Client: My target is acylphosphatase from Helicobacter: MIKTLKIKVTGKVQGVGYRKFSKAKADALKITGWSKNLSDGSVEIYAQGDGVHLENFLSLLKTGPIKAQVEDVKFETIADQNFSHFEILE

The starting design is a 92-residue minibinder: DNVADAVAAGKKLTPAQIARAIREADDLVRKKFGMTFSEFLKNKELFGAHADSMRDAYKSAVNKYGVDFSKYSLEESLKIAFYVMVELEARQ

Backbone model:
């Protein structure tokens, strides 16, 4: 079943390669959407894909890249959107 | 010499820089996962999550940074690859 999640990652998660990490994992799991650094120091991610793949993706996000210190990963299901690929937004 | 700067510059790594990378890999795994590098290698979930990126970093270590892995043990080689992965990952 295809789902769309709005995700917020908090902690030491900017300037540590988090968005590149998330894109690599999303591409491997056939997840589309985007990742963006927010001004409050968090990373926002929209992720659309198969529900099982999204569960795996969330688990990977809780770890993050090696230099990240992930404090929390919050998510909510939102209405489906049209994404063609996973991209890093500035 | 600062090994992170050499990686950023795409320069071949000296033996001293490679020795530093090996030690830094231990510290990074301890800080991130609270375990030794040997324990990390045996943890299939954690190691598996990074295996593809480490494979790519291994290739870069040879092709870009001039690392001769025949001079190092398997574990040392994995530490070098891990360190290169971390530095490349952080740069985006």
């Amino acid at each position: 079943m295809i789902k769309t999640l709005k995700i917020k990652v908090t902690g030491k998660v900017q300037g540590v390669g988090y968005r590149k990490f998330s894109k690599a994992k999303a591409d491997a799991l056939k997840i589309t959407g985007w990742s963006k650094n927010l001004s409050d120091g968090s990373v926002e991610i929209y992720a659309q894909g198969d529900g099982v793949h999204l569960e795996n993706f969330l688990s990977l996000l809780k770890t993050g890249p090696i230099k990240a210190q992930v404090e929390d990963v919050k998510f909510e299901t939102i209405a489906d959107q049209n994404f063609s690929h996973f991209e890093i937004l500035e | 010499d600062n090994v992170a700067d050499a990686v950023a510059a795409g320069k071949k790594l000296t033996p001293a820089q490679i020795a530093r990378a090996i030690r830094e890999a231990d510290d990074l795994v301890r800080k991130k996962f609270g375990m030794t590098f040997s324990e990390f290698l045996k943890n299939k979930e954690l190691f598996g999550a990074h295996a593809d990126s480490m494979r790519d970093a291994y290739k870069s270590a040879v092709n870009k940074y001039g690392v001769d892995f025949s001079k190092y043990s398997l574990e040392e080689s994995l530490k070098i690859a891990f360190y290169v992965m971390v530095e490349l990952e952080a740069r985006q």

Where does it sit?

Consultant: The site includes two target loops, K12 to G17 and G64 to Q69, along with the helical residues Y18 to F21, K25, L60 and T63. The binder faces them with helices 2, 4 and 5 and its tail. All structures here are modeled, and every binding outcome is predicted from them rather than measured.

Client: What does A49I do? In binder helix 4, A49 makes a backbone hydrogen bond to target K25.

Consultant: Predicted binding is much stronger, and this variant becomes the running best. I49 keeps that bond and nestles against target F21, L60 and T63. It probably covers a largely hydrophobic patch that alanine is too short to reach.

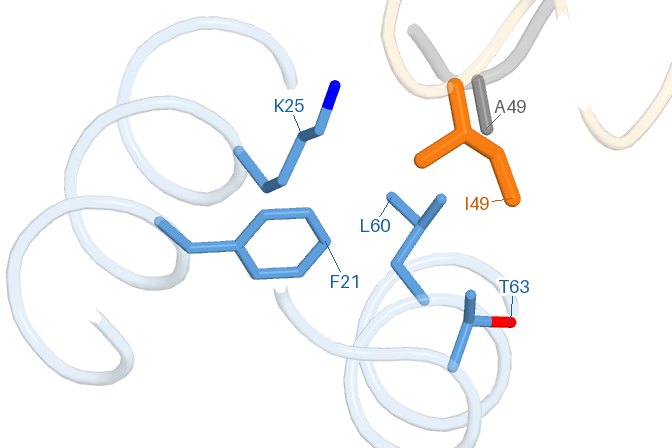
A49I beside target F21, K25, L60 and T63, with the old side chain gray, the new one orange and target residues blue. The close-ups each come from a single predicted structure, whose polar contacts are dashed; the text goes by what most predictions agree on, which may be fewer bonds.

Client: How about E87Y in helix 5? E87 forms a salt bridge with target K67.

Consultant: It is predicted to be strongly deleterious. The binder cannot be placed reliably, so the new contacts are unknown, but losing the charge pair is a plausible cause.

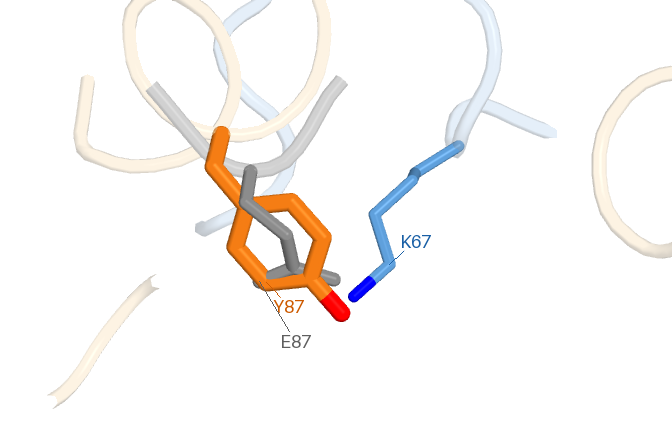
E87Y beside target K67.

Client: In helix 2, F33 rests against target I66. What happens with F33N?

Consultant: The substitution is predicted to be neutral, and F33 stays. Asparagine only grazes target I66, which suggests that the ring's contact contributes little here.

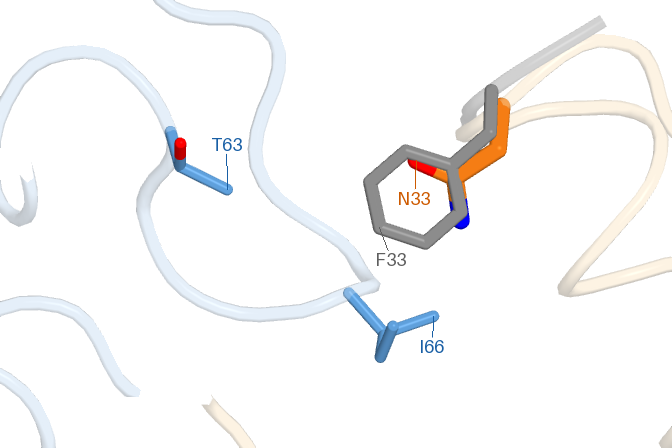
F33N with target T63 and I66.

Client: And A90S/Q92D? A90 in helix 5 brushes target G15, V16, G17 and K67, while Q92 in the tail skims target G17, R19 and K20.

Consultant: The pair is predicted to boost binding and joins I49 in the running best. S90 settles against target V16, D92 forms a salt bridge with target R19, and the binder's L88 backbone gains a hydrogen bond to target K20. The charge pair may secure the tail, though this comparison cannot separate the two substitutions.

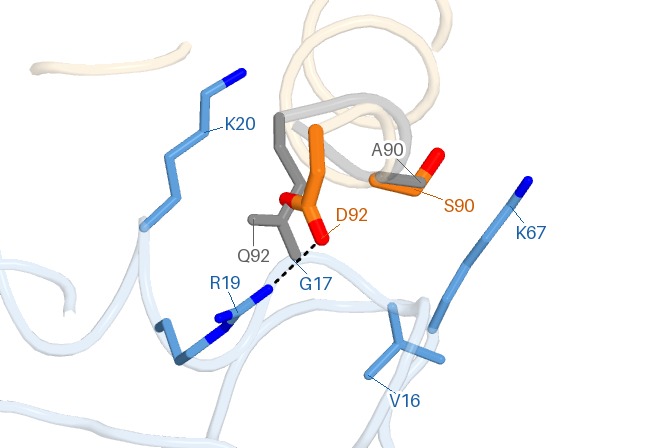
A90S/Q92D with target V16, G17, R19, K20 and K67.

Client: What of K32R/H50I? K32 in helix 2 hydrogen-bonds to the target backbone at T63, P65 and A68 and lies against target T63 and I66. H50 in helix 4 also contacts that isoleucine.

Consultant: By the model, this variant is far less likely to bind. No dependable arrangement of the complex emerges, and either substitution could be responsible.

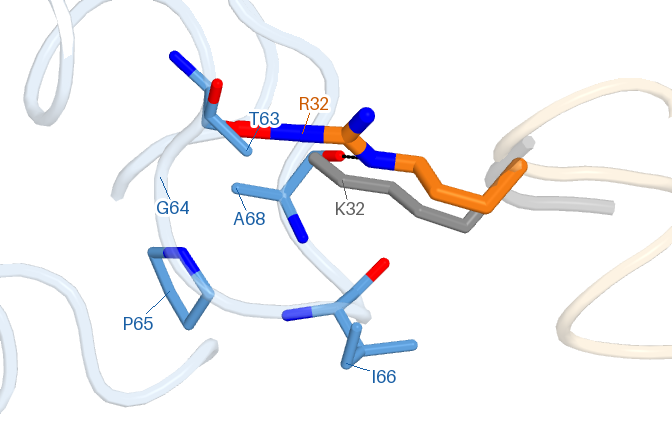
K32R with target T63, G64, P65, I66 and A68.

Client: M85 in helix 5 has only a glancing contact with target I66. How does M85F fare?

Consultant: It underperforms badly in silico. The ring does meet target I66, but the binder loses L88's bond to target K20 and S90's contact with target V16. The rigid bulk may shift the end of helix 5, gaining contact locally at a cost elsewhere.

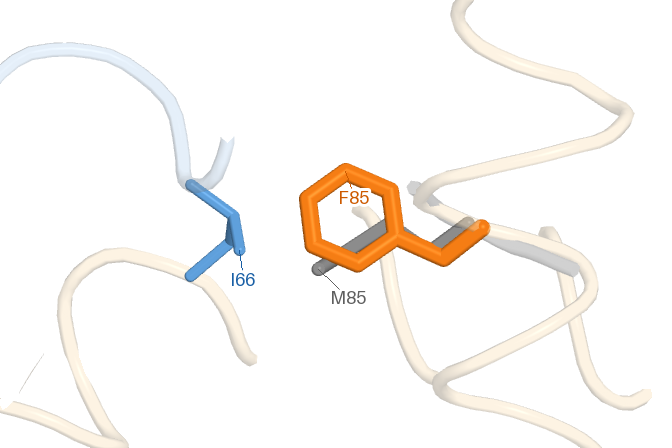
M85F beside target I66.

Client: What about S90Y, where serine sits against target V16?

Consultant: Predicted binding is much weaker. Y90 lies against target K20 instead, and the bond from binder L88 to that lysine disappears. Although binder D92 gains a backbone hydrogen bond with target V16, the ring seems too large for serine's place.

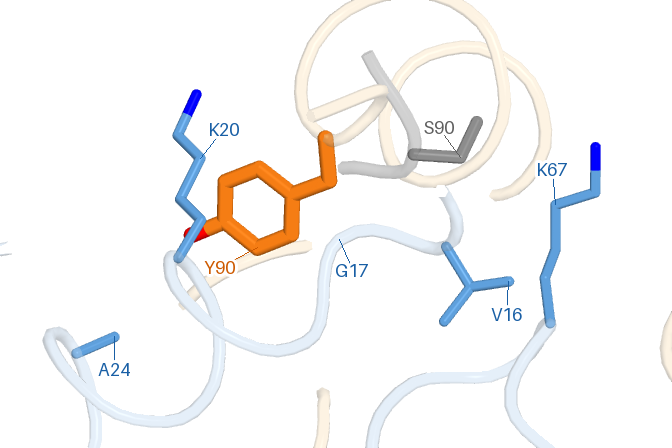
S90Y with target V16, G17, K20 and K67.

Client: D92 pairs with target R19. What does D92V do?

Consultant: It is predicted to diminish binding. Valine leans on target K20 and cannot form the salt bridge. Since binder S90 is unchanged, this points to a contribution from the aspartate itself, probably its charge.

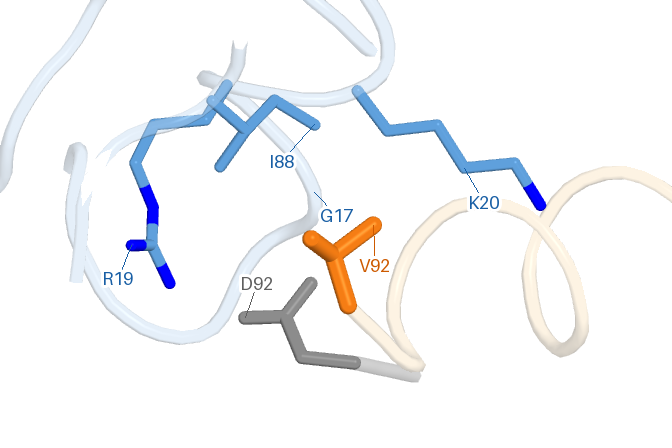
D92V with target G17, R19 and K20.

Client: And D92E, starting from the same salt bridge to target R19?

Consultant: Predicted binding is about the same, so D92 stays. Glutamate keeps the bridge, contacts target G17 and hydrogen-bonds to the target backbone at G17 and Y18. Those extras bring no clear gain, suggesting that negative charge matters more than length.

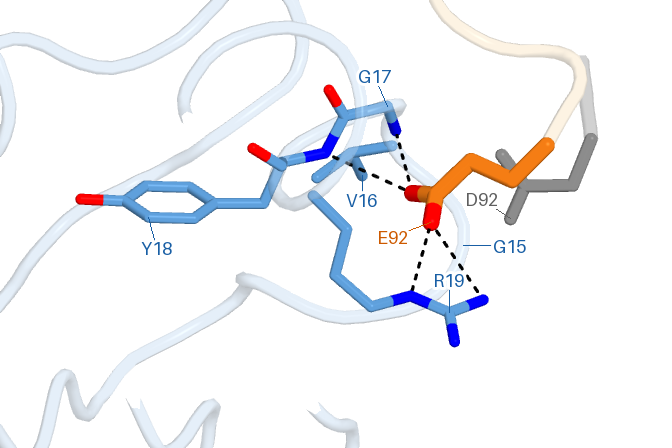
D92E with target G17, Y18 and R19.

Client: What does K32R do alone? It replaces the lysine bonded to the target backbone at T63, P65 and A68.

Consultant: It is predicted to diminish binding sharply. Arginine still bonds to the target backbone, but at T63, I66 and A68, and binder S90 trades target V16 for K67. Lysine's compact ammonium group probably fits the loop's carbonyls in a way that the broad, flat guanidinium cannot, despite their equal charge.

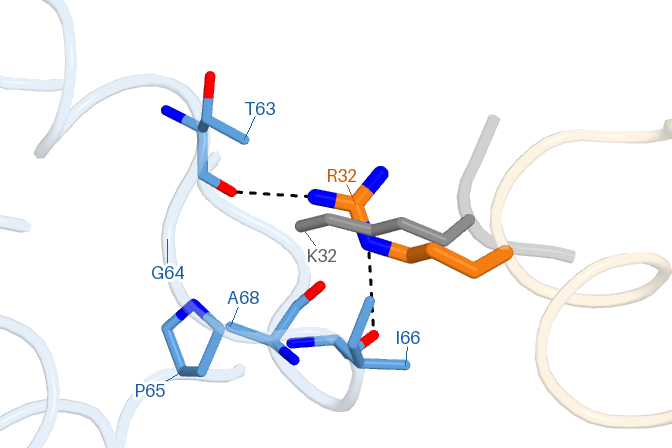
K32R beside target T63, P65, I66 and A68.

Client: How about I49F/E89H? I49 covers target F21, L60 and T63, and E89 in helix 5 rests on target P65.

Consultant: In silico, the pair underperforms by a wide margin. F49 contacts target K25 and L60 but loses F21, T63 and the backbone bond, while H89 only skims target G17 and K20. The ring may fit the patch poorly, but either change could account for the loss.

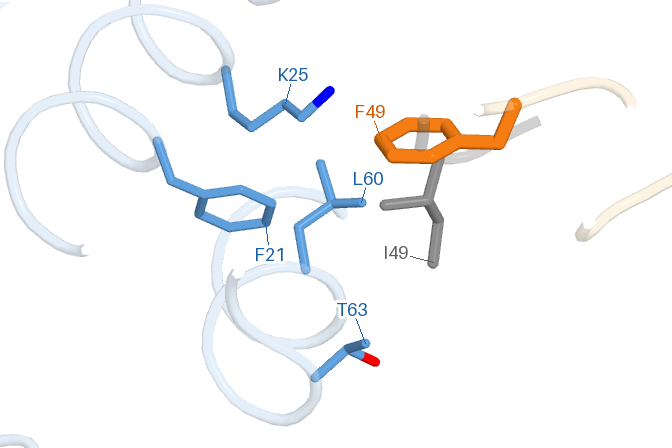
I49F with target F21, K25, L60 and T63.

Client: What if the serine against target V16 becomes aspartate, in S90D?

Consultant: That is predicted to be highly deleterious. D90 leaves target V16 for a salt bridge with target K20, and that lysine's hydrogen bond moves from the backbone of binder L88 to E89. As with tyrosine, engaging the lysine may draw the helix end out of position.

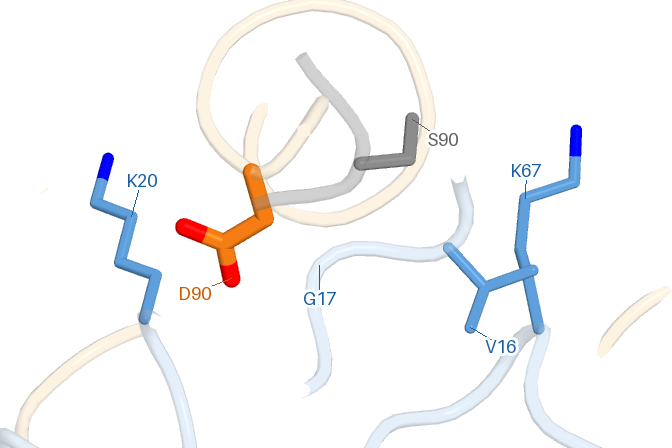
S90D with target V16, G17, K20 and K67.

Client: And F33Q/E87L? F33 contacts target I66, and E87 pairs with target K67.

Consultant: This variant is much less likely to bind, by the model, and has no trustworthy pose. Given the neutral F33N and the costly E87Y, I suspect the missing salt bridge, though neither substitution here is isolated.

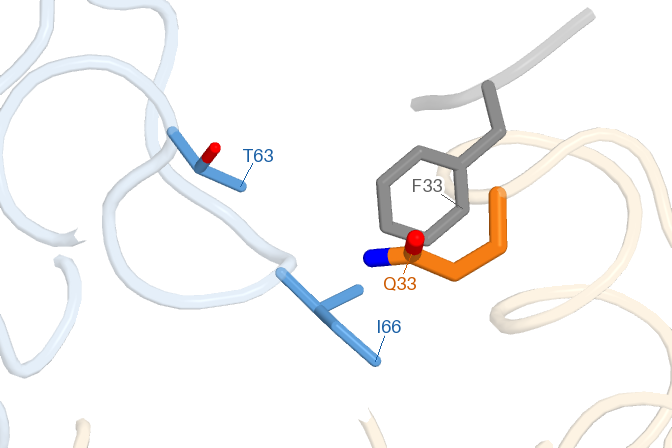
F33Q with target T63 and I66.

Client: What about L28K/L88F? L28 in helix 2 lies against target I66, and L88 in helix 5 bonds through its backbone to target K20.

Consultant: Predicted binding is far weaker. K28 hardly reaches target I66, F88 has no consistent contact with the target, and binder S90 loses target V16. Poorer hydrophobic cover, a displaced helix end or both could explain it.

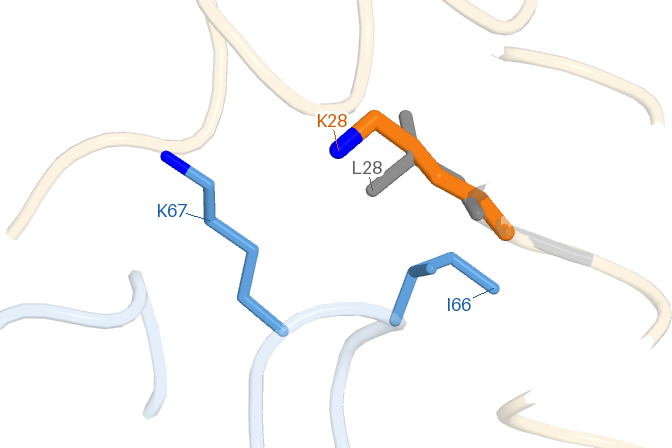
L28K with target I66 and K67.

Client: H50 sits against target I66. How does H50Y compare?

Consultant: It outperforms the running best in silico and is carried forward. Y50 keeps that contact, adds target P65 and hydrogen-bonds to the backbone of target G64. Binder L28 and S90 also gain contact with target K67. Aromatic rings often pack well against proline, and the hydroxyl probably reaches a backbone group that histidine cannot.

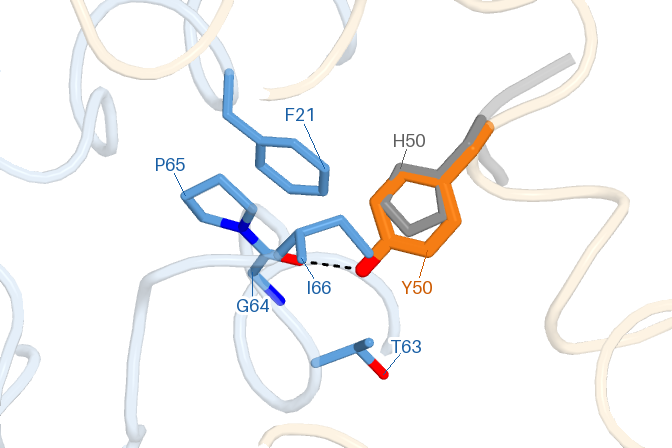
H50Y with target G64, P65 and I66.

Client: What happens with K32M/I49W? K32 bonds to the target backbone at T63, P65 and A68, and I49 covers target F21, L60 and T63.

Consultant: Together they are predicted to diminish binding greatly. The pose is too uncertain for contacts to explain why. Methionine cannot donate lysine's hydrogen bonds, and tryptophan may crowd the patch, but their effects cannot be separated.

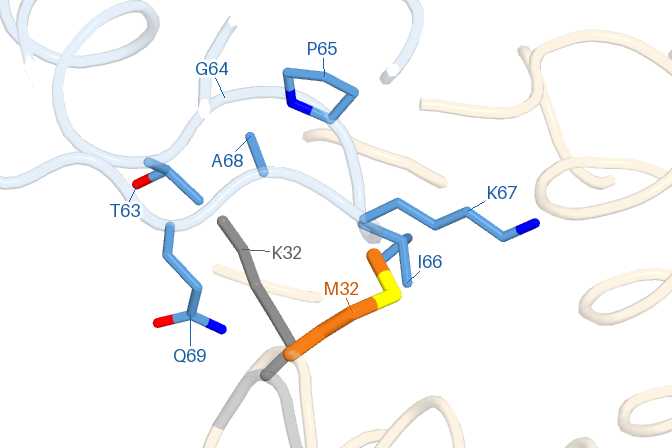
K32M, laid onto the earlier design's pose, with target T63, P65, I66 and A68.

Client: And K32E/D92A, replacing that same backbone-bonding lysine and the aspartate paired with target R19?

Consultant: Predicted binding is much weaker. E32 merely brushes target I66 and A68, and A92 rests on target K20 with no salt bridge. A carboxylate is a poor partner for carbonyl oxygens, and both substitutions plausibly contribute.

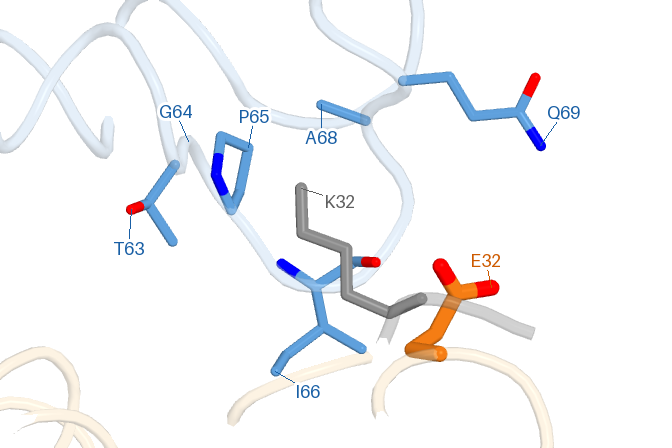
K32E with target T63, P65, I66 and A68.

Client: Which design comes out best overall?

Consultant: It is A49I/H50Y/A90S/Q92D, with a confidently modeled interface and far stronger predicted binding than the start. Its sequence is: DNVADAVAAGKKLTPAQIARAIREADDLVRKKFGMTFSEFLKNKELFGIYADSMRDAYKSAVNKYGVDFSKYSLEESLKIAFYVMVELESRD

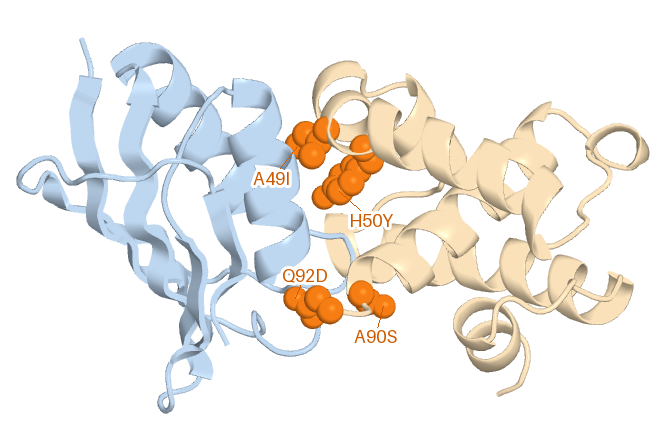
The whole final complex, with the target pale blue, the binder pale orange and side chains that differ from the start as orange spheres.

Client: So what does this target want from a binder?

Consultant: The predictions favor a close fit around the target's I66 loop. On the binder, that means lysine at 32 to bond to the backbone, tyrosine at 50 to meet target G64 and P65, and isoleucine at 49 for the neighboring hydrophobic patch. Binder L28, F33, F82 and V86 surround target I66, although position 33 tolerates asparagine and the last two are not varied.

They also favor glutamate at binder position 87 for target K67, either acidic residue at 92 for target R19, and a small, uncharged residue such as serine at 90 beside target V16. They argue against replacing the binder's K32, even with arginine, removing either of those acidic groups, or placing phenylalanine at 85 or tyrosine or aspartate at 90, where new contacts appear to displace more useful ones.